# Case study: a nanobody at the Y118–F119 face of a thiol:disulfide interchange protein

F119 is a phenylalanine in a strand of the target, and Y118 beside it gives the site a second aromatic ring. Around this pair lie greasy residues (I4, L6, V22, L105, L109) and charged ones (K3, K101, E104, E108, D121, R124), so a binder here has to satisfy both. The target is the thiol:disulfide interchange protein from Oxalobacter, and the sequence shown may be only one domain of it. The binder is a nanobody, a single antibody domain that makes contact largely through three loops, CDR1 to CDR3.

Every structure and every binding effect described here is computed; none has been measured.

Target: MEKIGLPKELAIKIVKGDGKRVIALFADPNCHYCQQFEKNLEDVNNVTVYVFPYNILSVDSMHLSHAIWCSPDPAKAWENWMLRKERPDAPSAECVFPNDKILELGAELKVRATPTIYFADGSRVEGAIPAQGMEEKFAAIQSA

Starting nanobody: EVQLVESGGGLVQAGGSLRLSCVASGIGSNLYFMAWYRQPPGNERDWVATIIRDSTVYADSVKGRFTVSRDNAKNTLYLQMNSLEPEDTATYYCWDFAKDIWGQGTLVTVSS

Numbering is sequential along each chain, so nanobody positions may differ from standard antibody schemes. Each design below is compared with the reference, meaning the best design so far. At the outset that is the starting nanobody, for which the model offers no trustworthy placement on the target.

## I52S + F97V

I52 lies in the binder's CDR2 and F97 in its CDR3. With no reliable pose, their contacts in the starting design are unknown. The first edit swaps a greasy side chain for a small polar one; the second replaces an aromatic ring with a smaller aliphatic group.

The pair is predicted to weaken binding, and the reference stays as it was. The new design has no reliable pose either, so the contacts cannot explain the result. Both edits remove greasy surface, which may matter, but their effects cannot be separated.

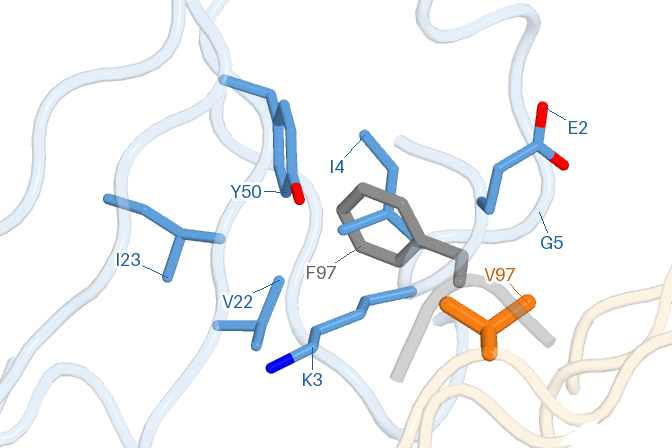
Close-up of F97V near target residues I4, V22 and Y50, with the old side chain in gray, the new one in orange and the target's residues in blue. Here and below, any dashes link polar atoms that lie close in one sampled model; the discussion ignores those that don't recur across predictions.

## S29V + F97W

S29 is in CDR1, and again neither old residue has contacts that can be trusted. One edit turns a small polar residue greasy, and the other enlarges the ring at position 97.

Together they are predicted to strengthen binding, and both are carried forward. The binder's W97 now packs against the target's L6, K8, V22, A24 and Y50. Its side chain hydrogen-bonds to the backbone of L6, and its own backbone bonds to K8. V29 has no steady contact. The broad aromatic surface of W97 probably contributes, though V29 was never tested apart from it.

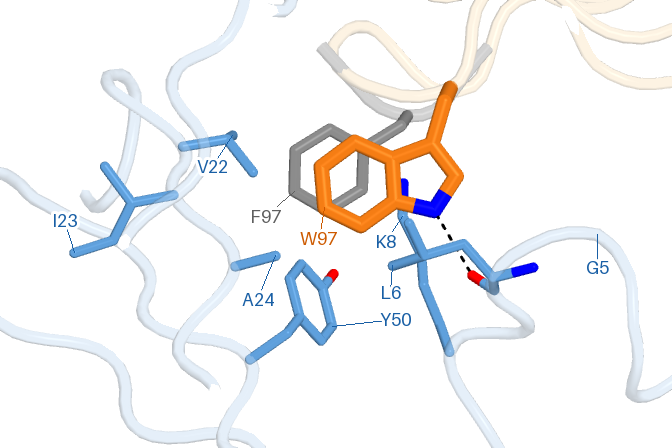
Close-up of F97W with target residues including L6, K8, V22, A24 and Y50.

## Y32R + F33Y

Both positions are in CDR1. In the reference, the binder's Y32 packs against the target's D121, and F33 packs against L6. The edits put a positive charge at 32 and add a hydroxyl to the ring at 33.

The predicted effect is positive, and both edits join the reference. The pose shifts: Y33 now hydrogen-bonds through its side chain to the backbone of the target's I4 and packs on I4 and G122, while R32 only grazes D121, G122 and S123. Binder residues Y37 and W47 gain side-chain bonds to the backbone of G5, whereas R53 loses its bond to the backbone of D121. A plausible reason is that tyrosine can form a hydrogen bond that phenylalanine cannot, but the share owed to R32 is unknown.

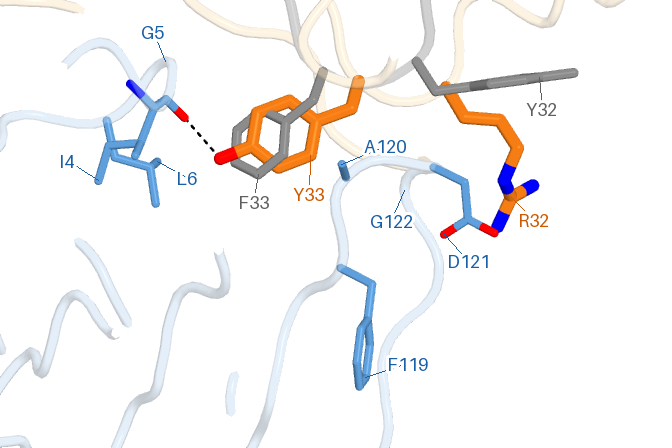
Close-up of F33Y and Y32R with target residues including I4, L6, D121 and G122.

## G28N

G28, also in CDR1, has no steady contact with the target. The edit gives this position a polar side chain.

This design is predicted to bind better than the reference, so N28 is kept. N28 itself still makes no steady contact. Elsewhere, the binder's A98 begins to pack on the target's D121, and R53 moves away from R124, a residue of like charge. These changes are indirect, and the contacts do not show why the edit helps.

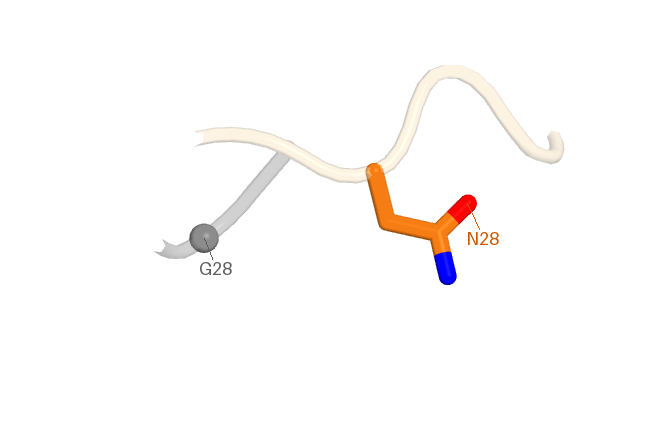
Close-up of G28N, with the old binder laid onto the new pose and no target residue close enough to be drawn.

## S55Y

S55 sits in CDR2 and packs against the target's L109. The edit replaces a small side chain with a large aromatic one.

Predicted binding weakens greatly, and S55 stays. The model no longer finds a dependable pose, so no new contacts can be described. The likely problem is size: tyrosine may be too bulky for the space beside L109.

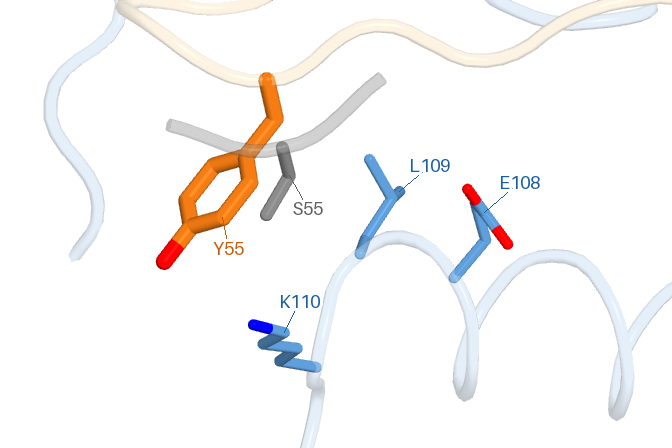
Close-up of S55Y with target residues E108, L109 and K110.

## T50G

T50, in CDR2, packs on the target's G5, and its side chain hydrogen-bonds to the backbone of that residue. Glycine has no side chain with which to do either.

The edit is predicted to weaken binding by a wide margin, and the reference keeps T50. A reliable pose is lost as well. This would fit a real role for the threonine side chain at G5.

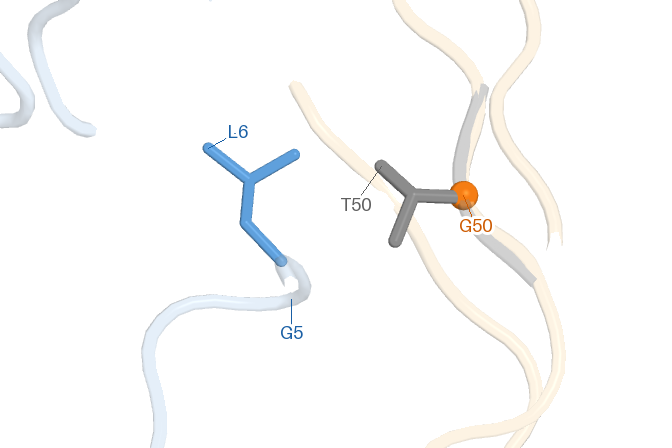
Close-up of T50G, laid onto the earlier design's pose, with target residues G5 and L6.

## W97F

In the current pose, the binder's W97 packs against the target's I4, V22, F119 and A120. The edit restores the smaller phenylalanine of the starting sequence, now among different CDR1 residues.

The design is predicted to strengthen binding markedly, and F97 enters the reference. F97 still packs on I4, V22 and A120 but gives up F119. The binder's Y33 gains packing on A120, and R53 returns to the neighborhood of the like-charged R124. Phenylalanine may simply fit this pose better than the larger tryptophan.

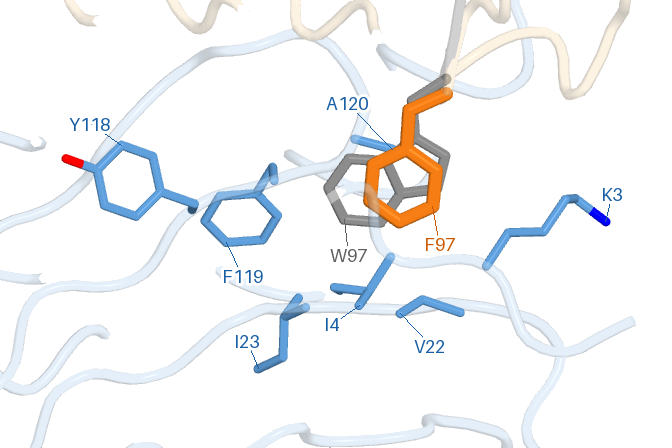
Close-up of W97F with target residues including I4, V22, F119 and A120.

## Y33W + D100E

The binder's Y33 bonds through its side chain to the backbone of the target's I4 and packs on I4, L6, A120 and G122. In CDR3, D100 forms a salt bridge with K3. One edit enlarges an aromatic ring; the other lengthens an acidic side chain while keeping its charge.

The predicted effect is strongly negative, and neither edit is kept. W33 retains the bond to I4 and reaches Y118 and F119, but loses G122. E100 packs on M1 and no longer pairs with K3, while W47 loses L6 and W95 loses I4. The missing salt bridge is one plausible cost, although this pair alone cannot say which edit does the harm.

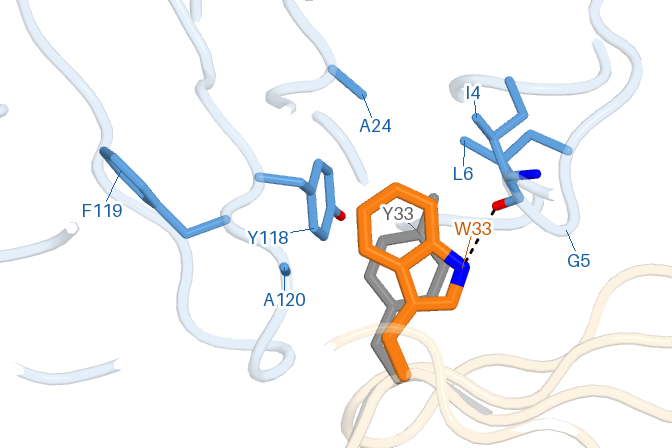
Close-up of Y33W with target residues including I4, Y118, F119 and A120.

## T50Q + I52L

T50 again holds the target's G5 by packing and a side-chain bond to its backbone, while I52 packs on the target's Y118. The edits bring in a longer polar side chain and a differently branched greasy one.

Predicted binding falls sharply, and the reference is unchanged. With no reliable pose, the new contacts are unknown. Glutamine can also form hydrogen bonds, so its greater length may be the difficulty, but I52L could share the blame.

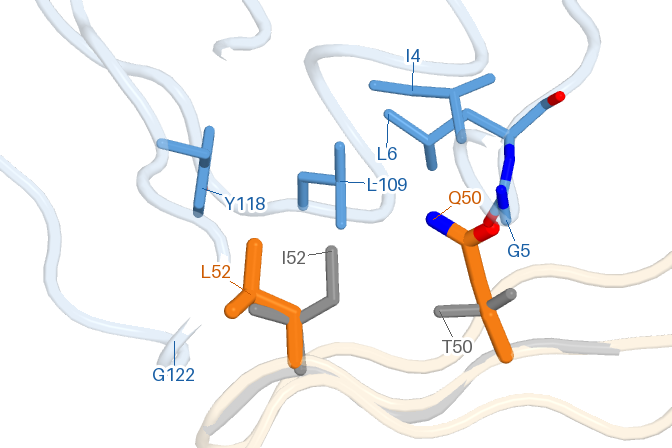
Close-up of T50Q and I52L, laid onto the earlier design's pose, with target residues including G5, L109 and Y118.

## Y33G + S55P

Here the binder's Y33, with its contacts to the target's I4, L6, A120 and G122, becomes glycine. S55, which packs on L109, becomes the rigid residue proline.

The pair is predicted to weaken binding severely, and both old residues stay. No dependable pose remains. Glycine removes the whole aromatic side chain, a likely loss, but the contribution of proline is not isolated.

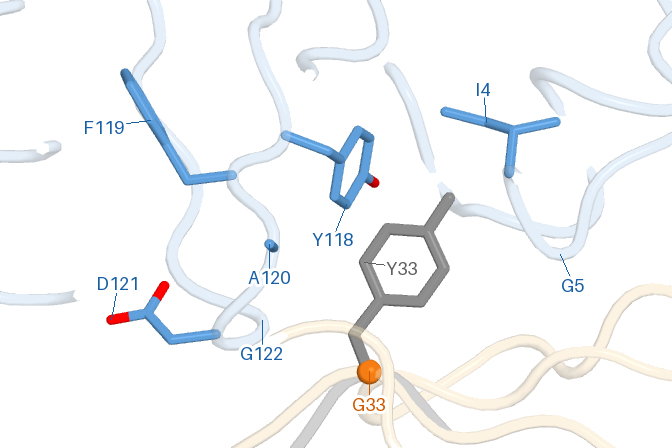
Close-up of Y33G, laid onto the earlier design's pose, with target residues including I4, A120 and G122.

## T50V + I52V

Valine is close to threonine in size but lacks the hydroxyl; it is also slightly smaller than isoleucine. The contacts at stake are those of the binder's T50 with the target's G5 and of I52 with Y118.

The predicted effect is again strongly negative, and the reference stands. The pose is no longer reliable. The result is consistent with a need for the threonine hydroxyl, though the trimmed side chain at 52 may also matter.

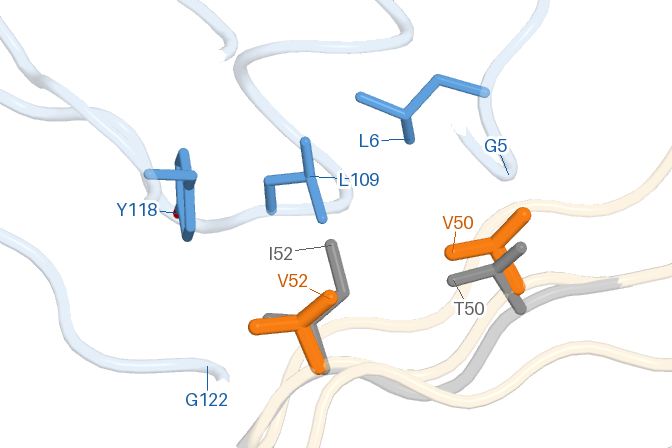
Close-up of I52V and T50V, laid onto the earlier design's pose, with target residues including G5, L109 and Y118.

## Y33W

This design makes the tryptophan edit at position 33 alone, leaving D100 and its salt bridge partner K3 untouched. The old Y33 bonds to the backbone of the target's I4 and packs on I4, L6, A120 and G122.

Binding is predicted to be much weaker, so Y33 remains. W33 now packs on the target's A24 and Y118, and its bond to I4 is gone. The binder's W47 also loses its bond to the backbone of G5, and F97 loses its packing on I4. Tryptophan's extra bulk is probably poorly accommodated, and this edit is harmful in the model even without D100E.

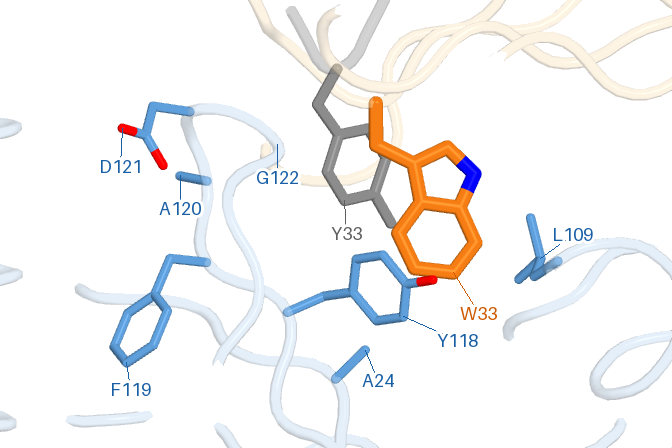
Close-up of Y33W with target residues including A24, Y118, A120 and G122.

## W95Q + D100W

Both positions are in CDR3. The binder's W95 packs on the target's K3 and I4, and D100 forms a salt bridge with K3. The edits exchange an aromatic residue for a polar one and an acid for an aromatic.

Predicted binding drops heavily, and neither edit is adopted. No reliable pose is found. Losing the negative charge opposite K3 is a likely cost, but the loss of the W95 ring cannot be judged separately.

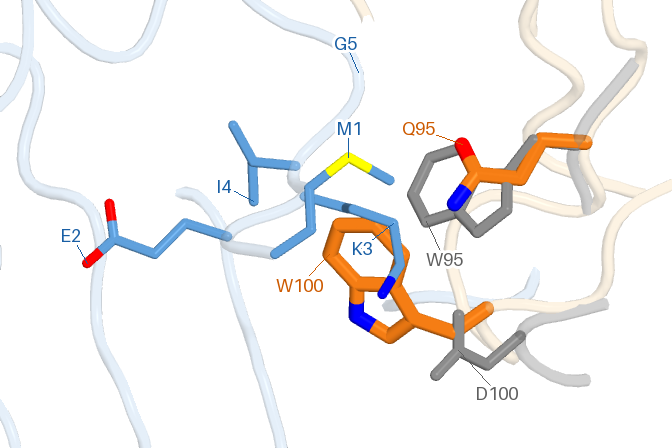
Close-up of D100W and W95Q, laid onto the earlier design's pose, with target residues including M1, K3 and I4.

## T50N

Asparagine is polar, like threonine, but carries an amide in place of the hydroxyl and methyl. In the reference, the binder's T50 packs on the target's G5 and bonds to its backbone.

The edit is predicted to weaken binding considerably, and T50 is retained. The model loses its dependable pose. Polarity alone therefore seems insufficient; the size and shape of threonine may matter too.

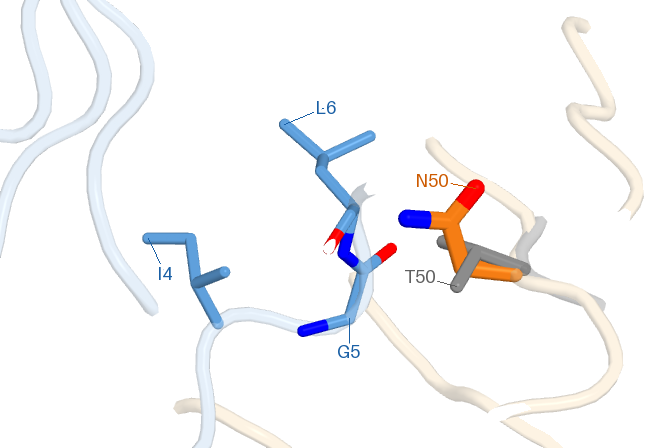
Close-up of T50N, laid onto the earlier design's pose, with target residues I4, G5 and L6.

## F97Y

F97 packs on the target's I4, V22 and A120. The edit keeps the ring and adds a hydroxyl.

The predicted effect is negative, and large; F97 stays. Y97 packs on the same target residues, so the contact pattern hardly accounts for the size of the drop. Nearby, the binder's A98 loses its packing on A120, while I52 gains G122. A polar hydroxyl may be unwelcome among such greasy neighbors.

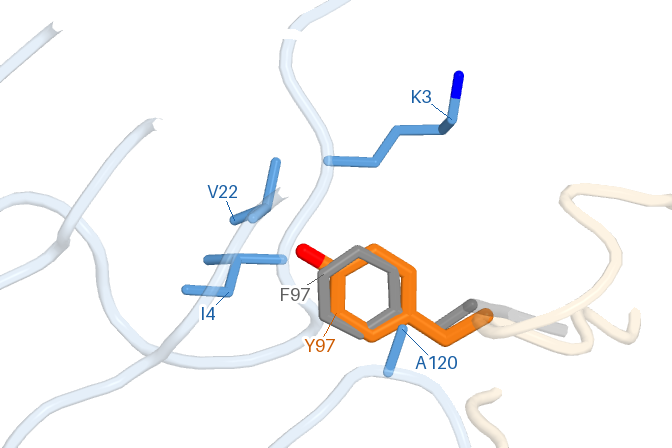
Close-up of F97Y with target residues K3, I4, V22 and A120.

## A35K + V57K

The binder's A35, in CDR1, makes only slight contact with the target's G5. V57, in CDR2, packs on L105 and L109. Both become long, positively charged lysines.

Together they are predicted to weaken binding drastically, and the reference is left alone. No reliable pose survives. Charge beside L105 and L109 is a plausible problem, as is bulk at position 35, but the two are not separated.

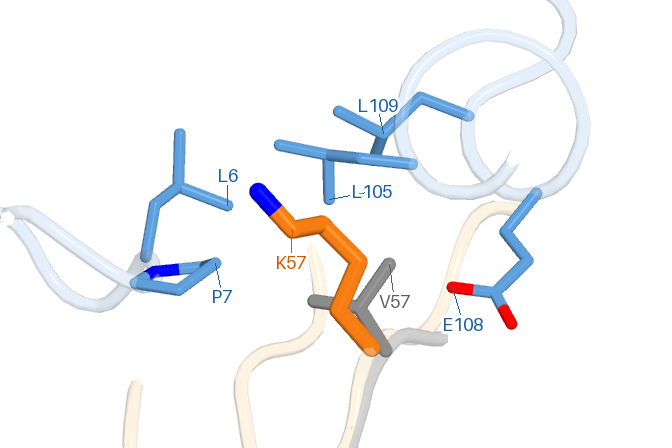
Close-up of V57K, laid onto the earlier design's pose, with target residues including L105, E108 and L109.

## V57P + F97L

This pair puts proline at 57, where the binder's valine packs on the target's L105 and L109, and leucine at 97, where phenylalanine packs on I4, V22 and A120.

Predicted binding is far weaker, and neither edit is carried forward. P57 keeps both leucine contacts, while L97 keeps only A120. That points toward the lost aromatic ring as a likely cause, but a hidden cost of proline cannot be excluded.

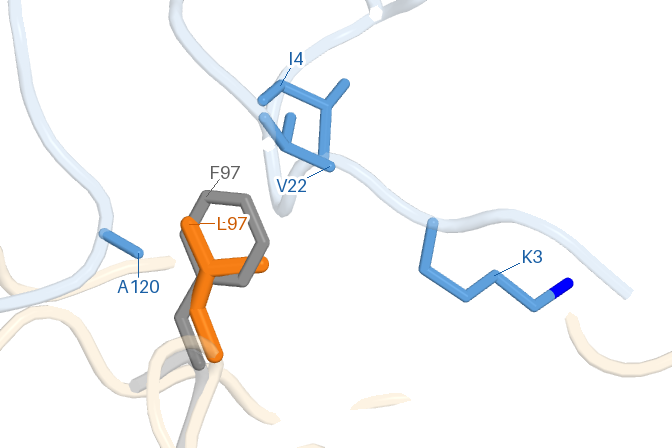
Close-up of F97L with target residues K3, I4, V22 and A120.

## The best design

The best design is the reference set by W97F. It differs from the starting nanobody by G28N, S29V, Y32R and F33Y, with position 97 back to its original phenylalanine. It is predicted to bind much more strongly than the start, and its modelled pose is confident.

Best design: EVQLVESGGGLVQAGGSLRLSCVASGINVNLRYMAWYRQPPGNERDWVATIIRDSTVYADSVKGRFTVSRDNAKNTLYLQMNSLEPEDTATYYCWDFAKDIWGQGTLVTVSS

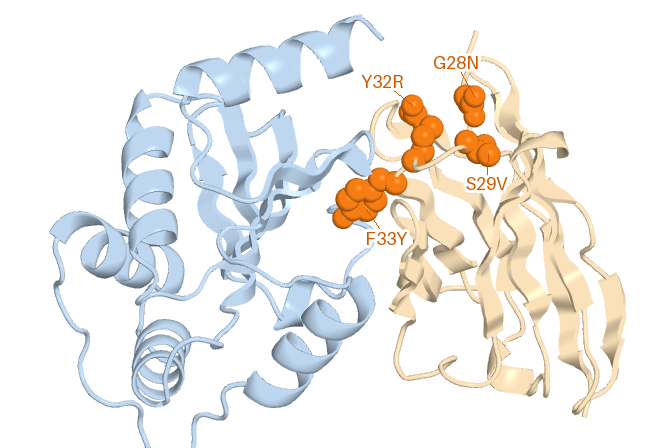
The whole complex, with the target in pale blue, the binder in pale orange and the side chains that differ from the start shown as orange spheres.

## What this target wants from a binder

The predictions favor a binder that grips the target's backbone at I4 and G5, fills the greasy patch near V22 and A120, and matches the charges around them.

At position 33, they favor tyrosine, which bonds to I4. Tryptophan is harmful on its own, and glycine fares badly in a pair. At position 50, threonine suits G5: glycine and asparagine each fail alone, and glutamine and valine fail in company. Binder residues Y37 and W47 also bond to the G5 backbone, but neither was varied.

Position 97 calls for a greasy aromatic of moderate size. In the later pose, phenylalanine is favored over tryptophan and tyrosine; leucine looks poor, though it was tested only with V57P. Tryptophan did appear in an early improvement, so the preference may depend on the surrounding sequence.

In CDR2, a small residue at 55 is favored beside L109, with tyrosine the clearest thing to avoid. Greasy residues at 52 and 57 suit Y118 and the L105–L109 pair, but every edit there came with another. The same doubt covers W95 and D100, although an acid able to pair with K3 makes chemical sense at 100. Salt bridges from the binder's D60 to K101 and from K63 to E104 and E108 also look worth keeping, though they were untested.

N28, V29 and R32 belong to the best design yet touch the target little or not at all. They are better treated as helpful in this context than as general rules.